Editing a nanobody against a bacterial ATPase

The starting design is a 119-residue nanobody that sits on a bacterial ATPase, possibly just one domain of it, mostly through its CDR3 loop.

Target sequence: MKDFKKYYILPASPEEVYLALTNPATIRLWTGEPAVMSTEPGSEFSLWDESIAGKNLEFEEGKKVVQQWYFGDQEEASIVTIKLHPHKHGTSVELRHTNIPDEEYEDMVAGWDEVYFGSLIEFYEE

Starting nanobody: EVQLVESGGGVVQPGGSLRLSCAASGSISSFPRMAWYRQAPGKQRELVALISRSGRTASADSVKGRFTISRVNAKDTVYLQMNSLRPEDTALYYCYMLKIKGSRFKFYWGQGTLVTVSS

This is the structural model for those sequences.
């Protein structure tokens, strides 16, 4: 099990980024795929048409999203924490992802960089 | 595990056309992103065109209007139609597919097919 932490700079306000993470219609715009999402703690979510799934744990509007991501056979829960910090030209997004299976670590890091936040960056640059 | 095999490369004169194919060893219907990349000698690999699961496409500015990506799910195949070819399009062309399943990202690359545009 490995942990990952990285900051991403997005050219959008913390409020806009929070909406992009929590509103299913907005998620569909930047992913291009159906999502199930709400801001109710304990609710289940899915991204990329049920390809990513988990449970929402905590929300602070405009500031924080905490989720468990389901990886199937795990001894400890895989927790994703996304914190949104104001930045001069948008948002500094602080991502922490704990308990990533060792064999999935490199692909997960590439997925955060190129697919998840890569898609968000492309969305704001249109 | 998905394997990708590109074909259709070759030597063509400027202004000519080629159609590249990328055959997958499994179903592509659920893949959210498929693309063609290219790498010319001494240069970094660059995106040429991409297609989403819903069929939305995007292309690099350098090929816009000349190259068209498409997918045929029933054949598990992605195509790149290349028209009005130029010498600067000479490169090794790679097929790329993204799979997301079980909250995991998997990236698949072919070995490449060579396109040479020369008189």
């Amino acid at each position: 099990m490995k942990d990952f932490k990285k900051y991403y700079i997005l050219p959008a306000s913390p409020e806009e980024v929070y909406l992009a993470l929590t509103n299913p219609a907005t998620i569909r715009l930047w992913t291009g795929e159906p999502a199930v999402m709400s801001t109710e703690p304990g609710s289940e979510f899915s991204l990329w048409d049920e390809s990513i799934a988990g449970k929402n744990l905590e929300f602070e509007e405009g500031k924080k999203v905490v989720q468990q991501w389901y990886f199937g056979d795990q001894e400890e829960a895989s927790i994703v924490t996304i914190k949104l910090h104001p930045h001069k030209h948008g948002t500094s997004v602080e991502l922490r992802h704990t308990n990533i299976p060792d064999e999935e670590y490199e692909d997960m890091v590439a997925g955060w960089d190129e697919v998840y936040f890569g898609s968000l960056i492309e969305f704001y640059e249109e | 595990e998905v394997q990708l095999v590109e074909s259709g490369g070759g030597v063509v004169q400027p202004g000519g056309s080629l159609r590249l194919s990328c055959a997958a060893s499994g179903s592509i219907s659920s893949f959210p992103r498929m693309a063609w990349y290219r790498q010319a000698p001494g240069k970094q690999r660059e995106l040429v065109a991409l297609i989403s699961r819903s069929g939305r496409t995007a292309s690099a500015d350098s090929v816009k209007g000349r190259f068209t990506i498409s997918r045929v799910n029933a054949k598990d195949t992605v195509y790149l139609q290349m028209n009005s070819l130029r010498p600067e399009d000479t490169a090794l062309y790679y097929c790329y597919m993204l799979k997301i399943k079980g909250s995991r990202f998997k990236f698949y690359w072919g070995q490449g097919t060579l396109v040479t545009v020369s008189s």

Numbering is sequential along each chain, with no antibody scheme. The binder's CDR3 pairs its backbone with the target's strand at S51, then runs along a helical stretch of the target from E104 to V115. CDR1 and CDR2 meet the target's loops at E33, W48 and D49, and the binder's R33 hydrogen bonds to the target's S119.

All structures and binding outcomes here are computed, and none has been measured. Each step edits the nanobody that ranks best so far, which I call the reference.

Step 1 combines R104N and F107S in CDR3. R104 makes a salt bridge with the target's E104, lies against F71 and hydrogen bonds to its backbone, while F107 rests on the target's D107, A110 and V115. The prediction is a regression from the reference. N104 still meets the target's F71 and E104 and adds M108, but the salt bridge is gone, and S107 has no stable contact. Lost charge pairing and lost packing could each be responsible.

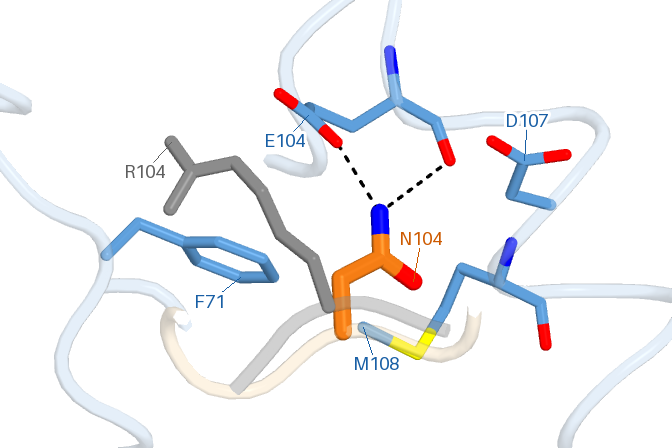
R104N near the target's F71, E104, D107 and M108, with the old side chain in gray, the new one in orange and the target's residues in blue. Dashes in these pictures mark polar contacts in a single prediction; a bond that most other predictions lack is treated as absent in the text.

Step 2 is R53K in CDR2, where the arginine leans on the target's E33 and forms salt bridges with E33 and D49. Predicted binding is better than that of the reference, so K53 is carried forward. Lysine keeps the positive charge that suits this acidic patch and makes the same contacts, which leaves the gain unexplained.

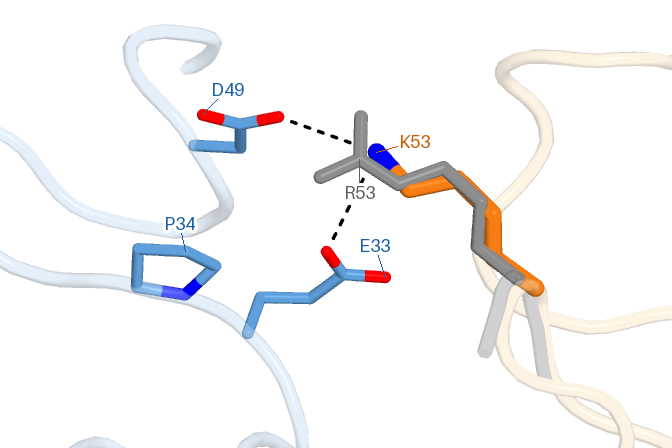
R53K with the target's E33, P34 and D49.

Step 3 is G102P, at a CDR3 glycine whose backbone hydrogen bonds to the backbone of the target's S51. With proline in place, modelled binding is far weaker, and no reliable binding mode emerges. Proline has no amide hydrogen and restricts the backbone, either of which could upset the pairing with the strand.

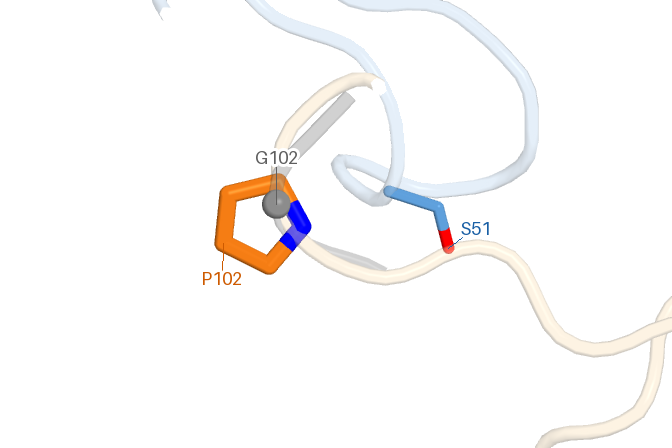
G102P beside the target's S51.

Step 4 pairs A58K with G102R. A58 in CDR2 has no lasting contact with the target, and G102 makes the backbone bond to S51. Predicted affinity stays about level, and the reference stands. R102 preserves that bond, K58 just grazes the target's E122, and the binder's R33 gains a hydrogen bond to the backbone of the target's E114. Position 102 apparently has room for a long side chain.

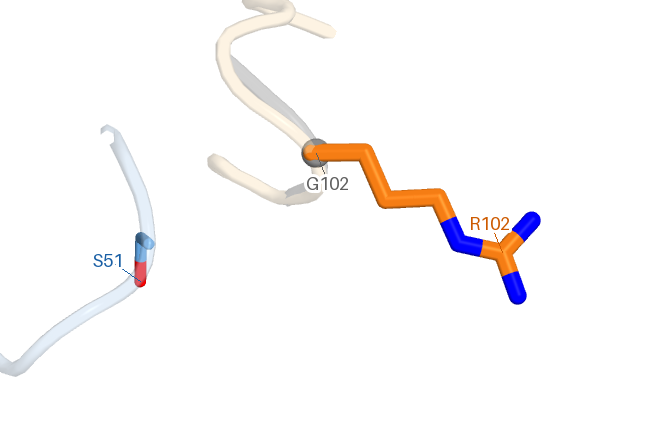
G102R beside the target's S51.

Step 5 makes L98M and G102L. L98 in CDR3 sits against the target's V115, and G102 pairs with S51. This comes out as a computed setback. Both contacts survive and the binder's R33 gains contacts, but its F105 leaves the target's I52. The salt bridges from K53 to the target's D49 and from K106 to its D107 also go. The loop may be seated differently, though neither edit can be singled out.

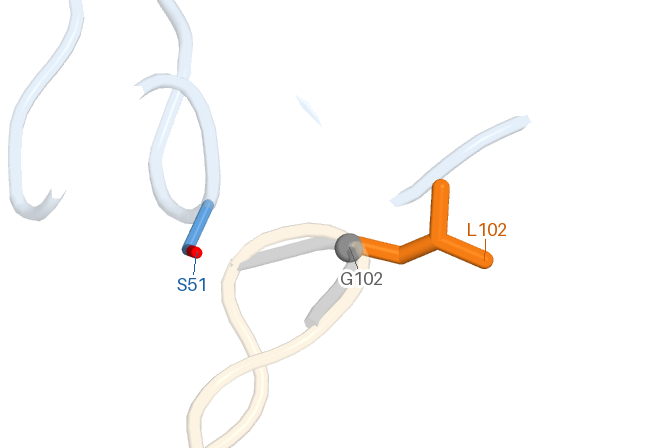
G102L next to the target's S51.

Step 6 tries L98F alone, changing the leucine that lies on the target's V115. Binding is predicted to be worse than that of the reference. F98 still reaches V115, but the binder's F105 again loses the target's I52. My inference is that the shape at 98 helps position F105, so hydrophobicity alone is not enough.

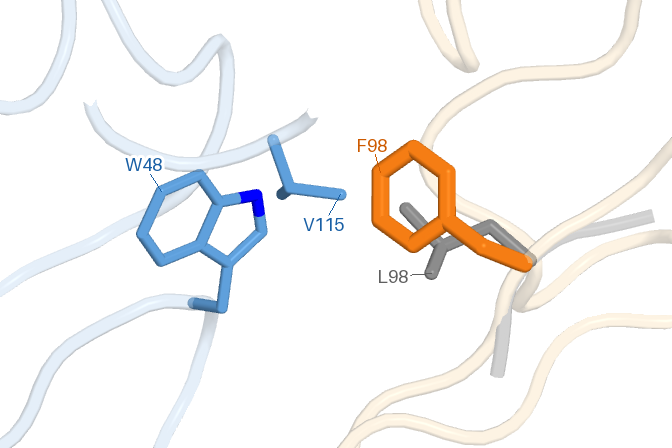
L98F with the target's W48 and V115.

Step 7 is P32K in CDR1, where the proline in the current reference rests on the target's W48. With this edit, expected binding is about the same, and it is not kept. K32 lies along the target's E33 and W48, forms a salt bridge with E33, and hydrogen bonds to S51 and the W48 backbone. Meanwhile the binder's K53 loses its salt bridges to E33 and D49. The lysines may be competing for one acidic patch, cancelling any gain.

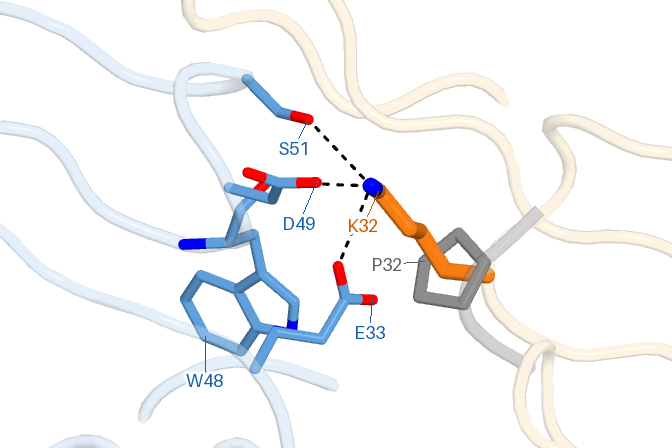
P32K among the target's E33, W48, D49 and S51.

Step 8 is F107W. In the reference, this phenylalanine covers the target's D107, A110, G111 and V115. For the tryptophan variant, predicted affinity falls sharply. W107 keeps those contacts, reaches the target's E114 and hydrogen bonds to the D107 backbone, but the binder's K53 and K106 lose their salt bridges to the target's D49 and D107. The larger ring may shift the binder, so more contact at one position need not mean a better interface.

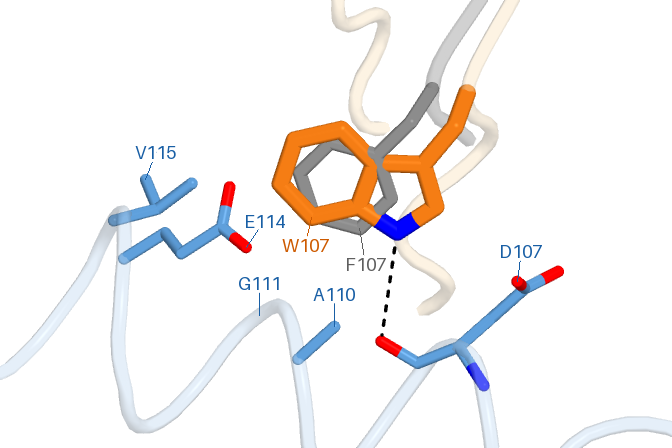
F107W against the target's D107, A110, G111, E114 and V115.

Step 9 is S103G in CDR3. The serine pairs its backbone with the target's S51, nestles against I52 and F71, and hydrogen bonds to the backbones of A53 and Y70. The prediction is a decline from the reference. G103 retains only the S51 pairing, which suggests that the small side chain and its hydroxyl do useful work.

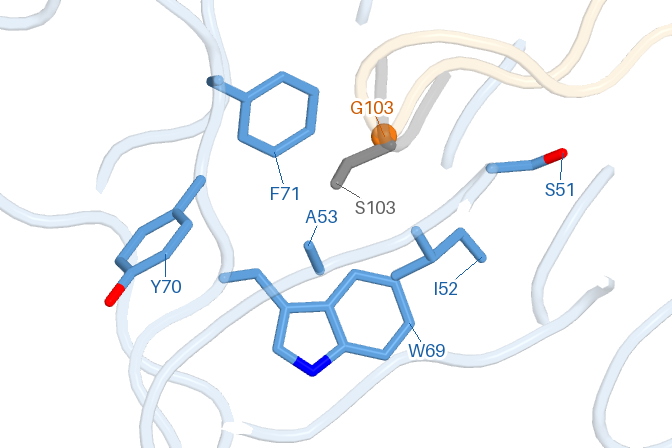
S103G with the target's S51, I52, A53, W69, Y70 and F71.

Step 10 is L98S, again at the leucine touching the target's V115. Modelled binding is worse than that of the reference. S98 hardly reaches V115, the binder's F105 comes off the target's I52, and K53 loses the target's D49. New hydrogen bonds from the binder's R33 and Y96 to the target's E114 do not make up for it. Serine is probably too small and polar to do leucine's packing.

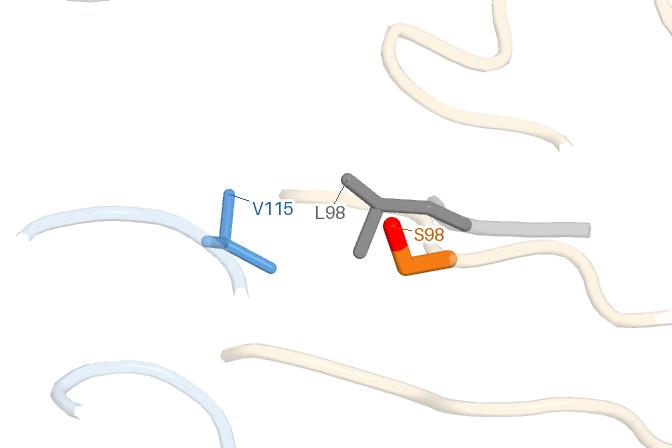
L98S near the target's V115.

Step 11 combines L98I and G102L, at the residues that meet the target's V115 and S51 respectively. With both in place, predicted binding is weaker. Those contacts persist, but the binder's F105 loses the target's I52, F107 loses V115, and R33 trades S119 for V115. G102L is never tested alone, so blame is uncertain. Still, every replacement of L98 costs the F105 contact with I52, which points to a need for leucine's particular shape.

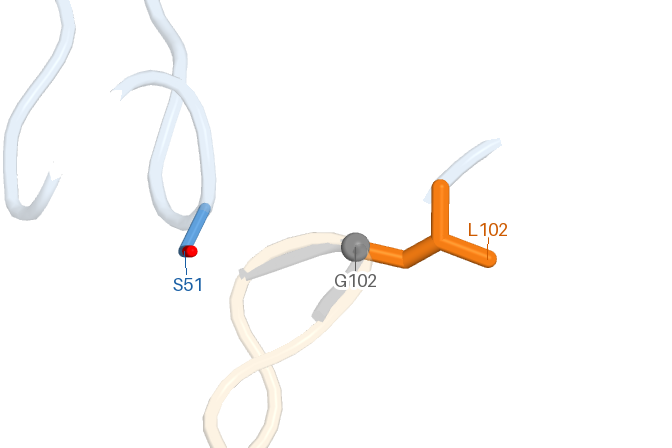
G102L alongside the target's S51.

Step 12 is I100H in CDR3. The isoleucine fits against the target's W48, S51 and I52, and its backbone hydrogen bonds to S51. Computed affinity drops steeply, with no trustworthy placement of the binder. A flat, polar imidazole is plausibly a poor substitute for a branched hydrocarbon beside tryptophan and isoleucine.

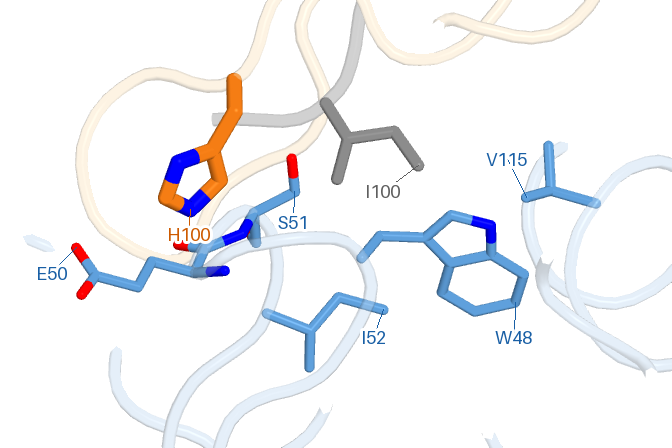
I100H with the target's W48, E50, S51, I52 and V115.

Step 13 makes K53R and S103R. K53 pairs with the target's E33 and D49, and S103 sits between the target's strand and its Y70 and F71. The prediction is a large regression, and the complex cannot be modelled with confidence. K53R only restores the starting residue, which allowed a well-defined interface, so S103R is the likely cause. Arginine probably cannot fit where serine does.

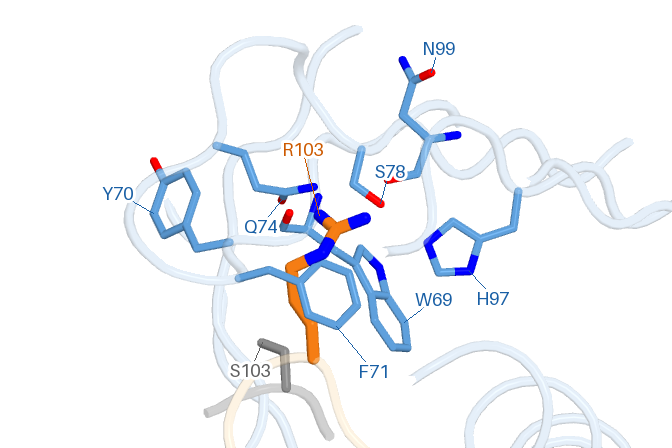
S103R laid onto the earlier design's pose, with the target's W69, Y70, F71, Q74, S78, H97 and N99.

Step 14 is G102N, at the glycine paired with the target's S51. Predicted binding is on par with that of the reference, which stays as it is. N102 keeps the backbone bond, although the binder's R33 lets go of the target's S119. Together with G102R and G102P, this suggests that position 102 matters mainly for its backbone.

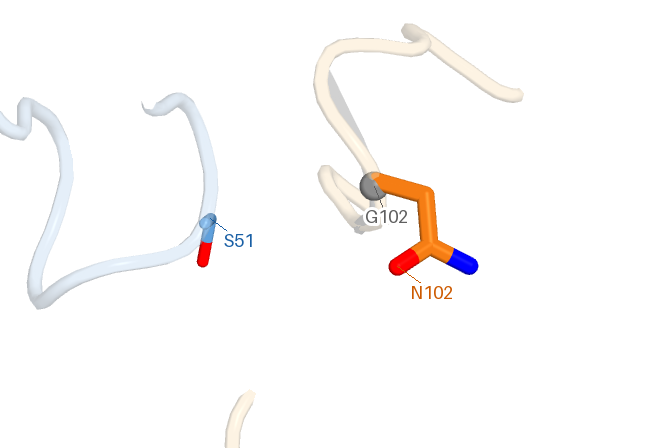
G102N beside the target's S51.

Step 15 is S103Y, replacing the serine that touches the target's I52 and F71 and bonds to the surrounding backbone. With tyrosine there, expected binding is much weaker, and no dependable pose is found. Tyrosine has a hydroxyl too, but at the far end of a bulky ring. Since glycine does worse and both large residues do far worse, the site seems to be a tight pocket sized for serine.

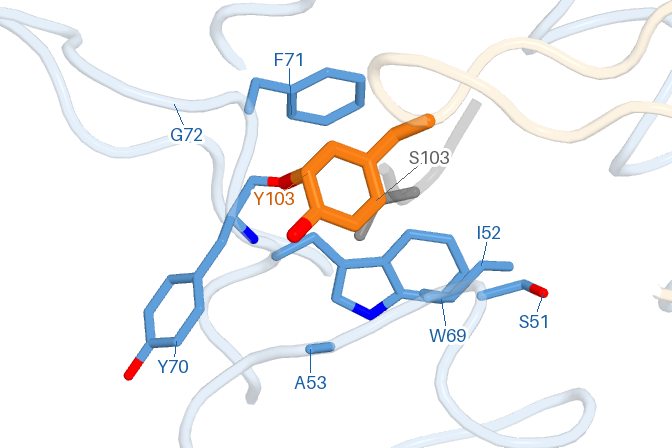
S103Y with the target's S51, I52, A53, W69, Y70, F71 and G72.

Step 16 combines P32N and A58K. P32 rests on the target's W48, and A58 has no regular partner. For this variant, predicted affinity rises, and it becomes the reference with both edits. N32 hydrogen bonds to the target's E33, and K58 lies against the target's E122 in a salt bridge. The binder's K53 gives up its salt bridge to E33 but keeps D49. The binder now engages more of the acidic rim, which may explain the gain. Neither edit gets sole credit, and A58K brought no net change when paired with G102R.

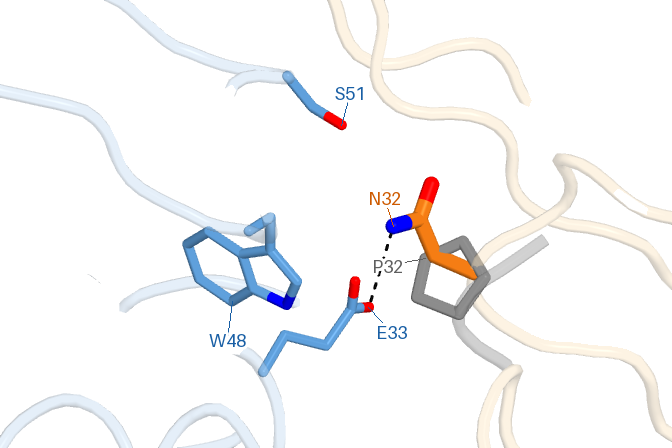
P32N with the target's E33, W48 and S51.

Step 17 is K106R in CDR3, where the lysine forms salt bridges with the target's E104 and D107. The prediction is essentially no change, so K106 stays. Arginine makes the same bridges, suggesting that either positive side chain will serve.

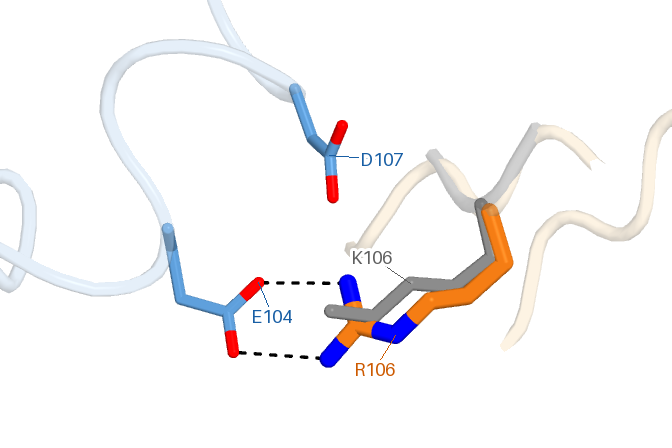
K106R with the target's E104 and D107.

Step 18 makes K101L and F107L in CDR3. K101 only brushes the target's S51, while F107 spans the target's D107, A110, G111 and V115. Modelled binding is far worse than that of the reference. L101 still just skims S51, and L107 keeps only A110. The binder also loses the N32 hydrogen bond and the K53 and K58 salt bridges, though its R33 picks up the target's E122. Losing the ring is a plausible cause, but removing the charge at 101 could matter too.

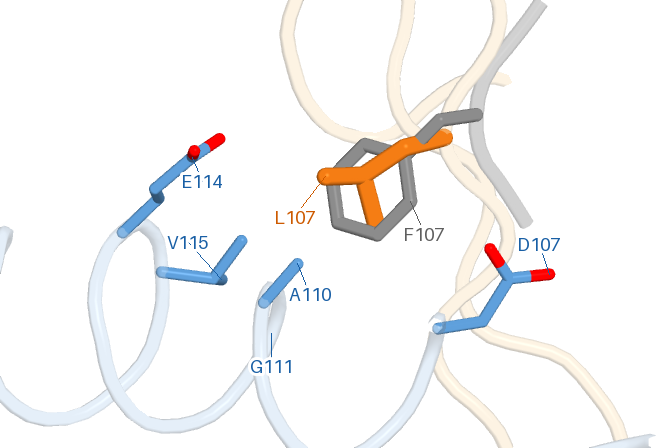
F107L with the target's D107, A110, G111, E114 and V115.

The best design overall is the one from step 16. It carries P32N, R53K and A58K, has a confidently modelled interface, and is predicted to bind better than the start.

Final nanobody: EVQLVESGGGVVQPGGSLRLSCAASGSISSFNRMAWYRQAPGKQRELVALISKSGRTKSADSVKGRFTISRVNAKDTVYLQMNSLRPEDTALYYCYMLKIKGSRFKFYWGQGTLVTVSS

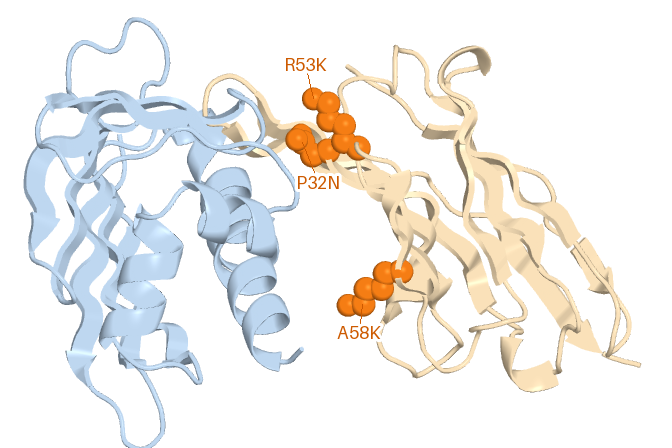
The whole final complex, with the target in pale blue, the binder in pale orange and the side chains that differ from the start as orange spheres.

For this target, the predictions favor keeping the CDR3 core as it began. That means leucine at 98 against the target's V115, a branched hydrophobic residue at 100 against W48 and I52, and a backbone at 102 that can pair with S51, as glycine, asparagine and arginine all allow. Position 103 prefers serine, small enough to fit and able to hydrogen bond. Phenylalanine at 107 suits the helix face better than the alternatives tried. The binder's F105 also lies in this core, though it is never edited.

Around the core, the predictions favor positive and polar partners for the target's acids. These are lysine at 53 for D49, lysine or arginine at 106 for E104 and D107, and, as a pair, asparagine at 32 for E33 and lysine at 58 for E122. The binder's R104 is probably worth keeping too, although it is only changed alongside another edit. They argue against proline at 102, histidine at 100, bulk at 103, reshaping 98 or 107, and counting on a new contact that costs salt bridges elsewhere.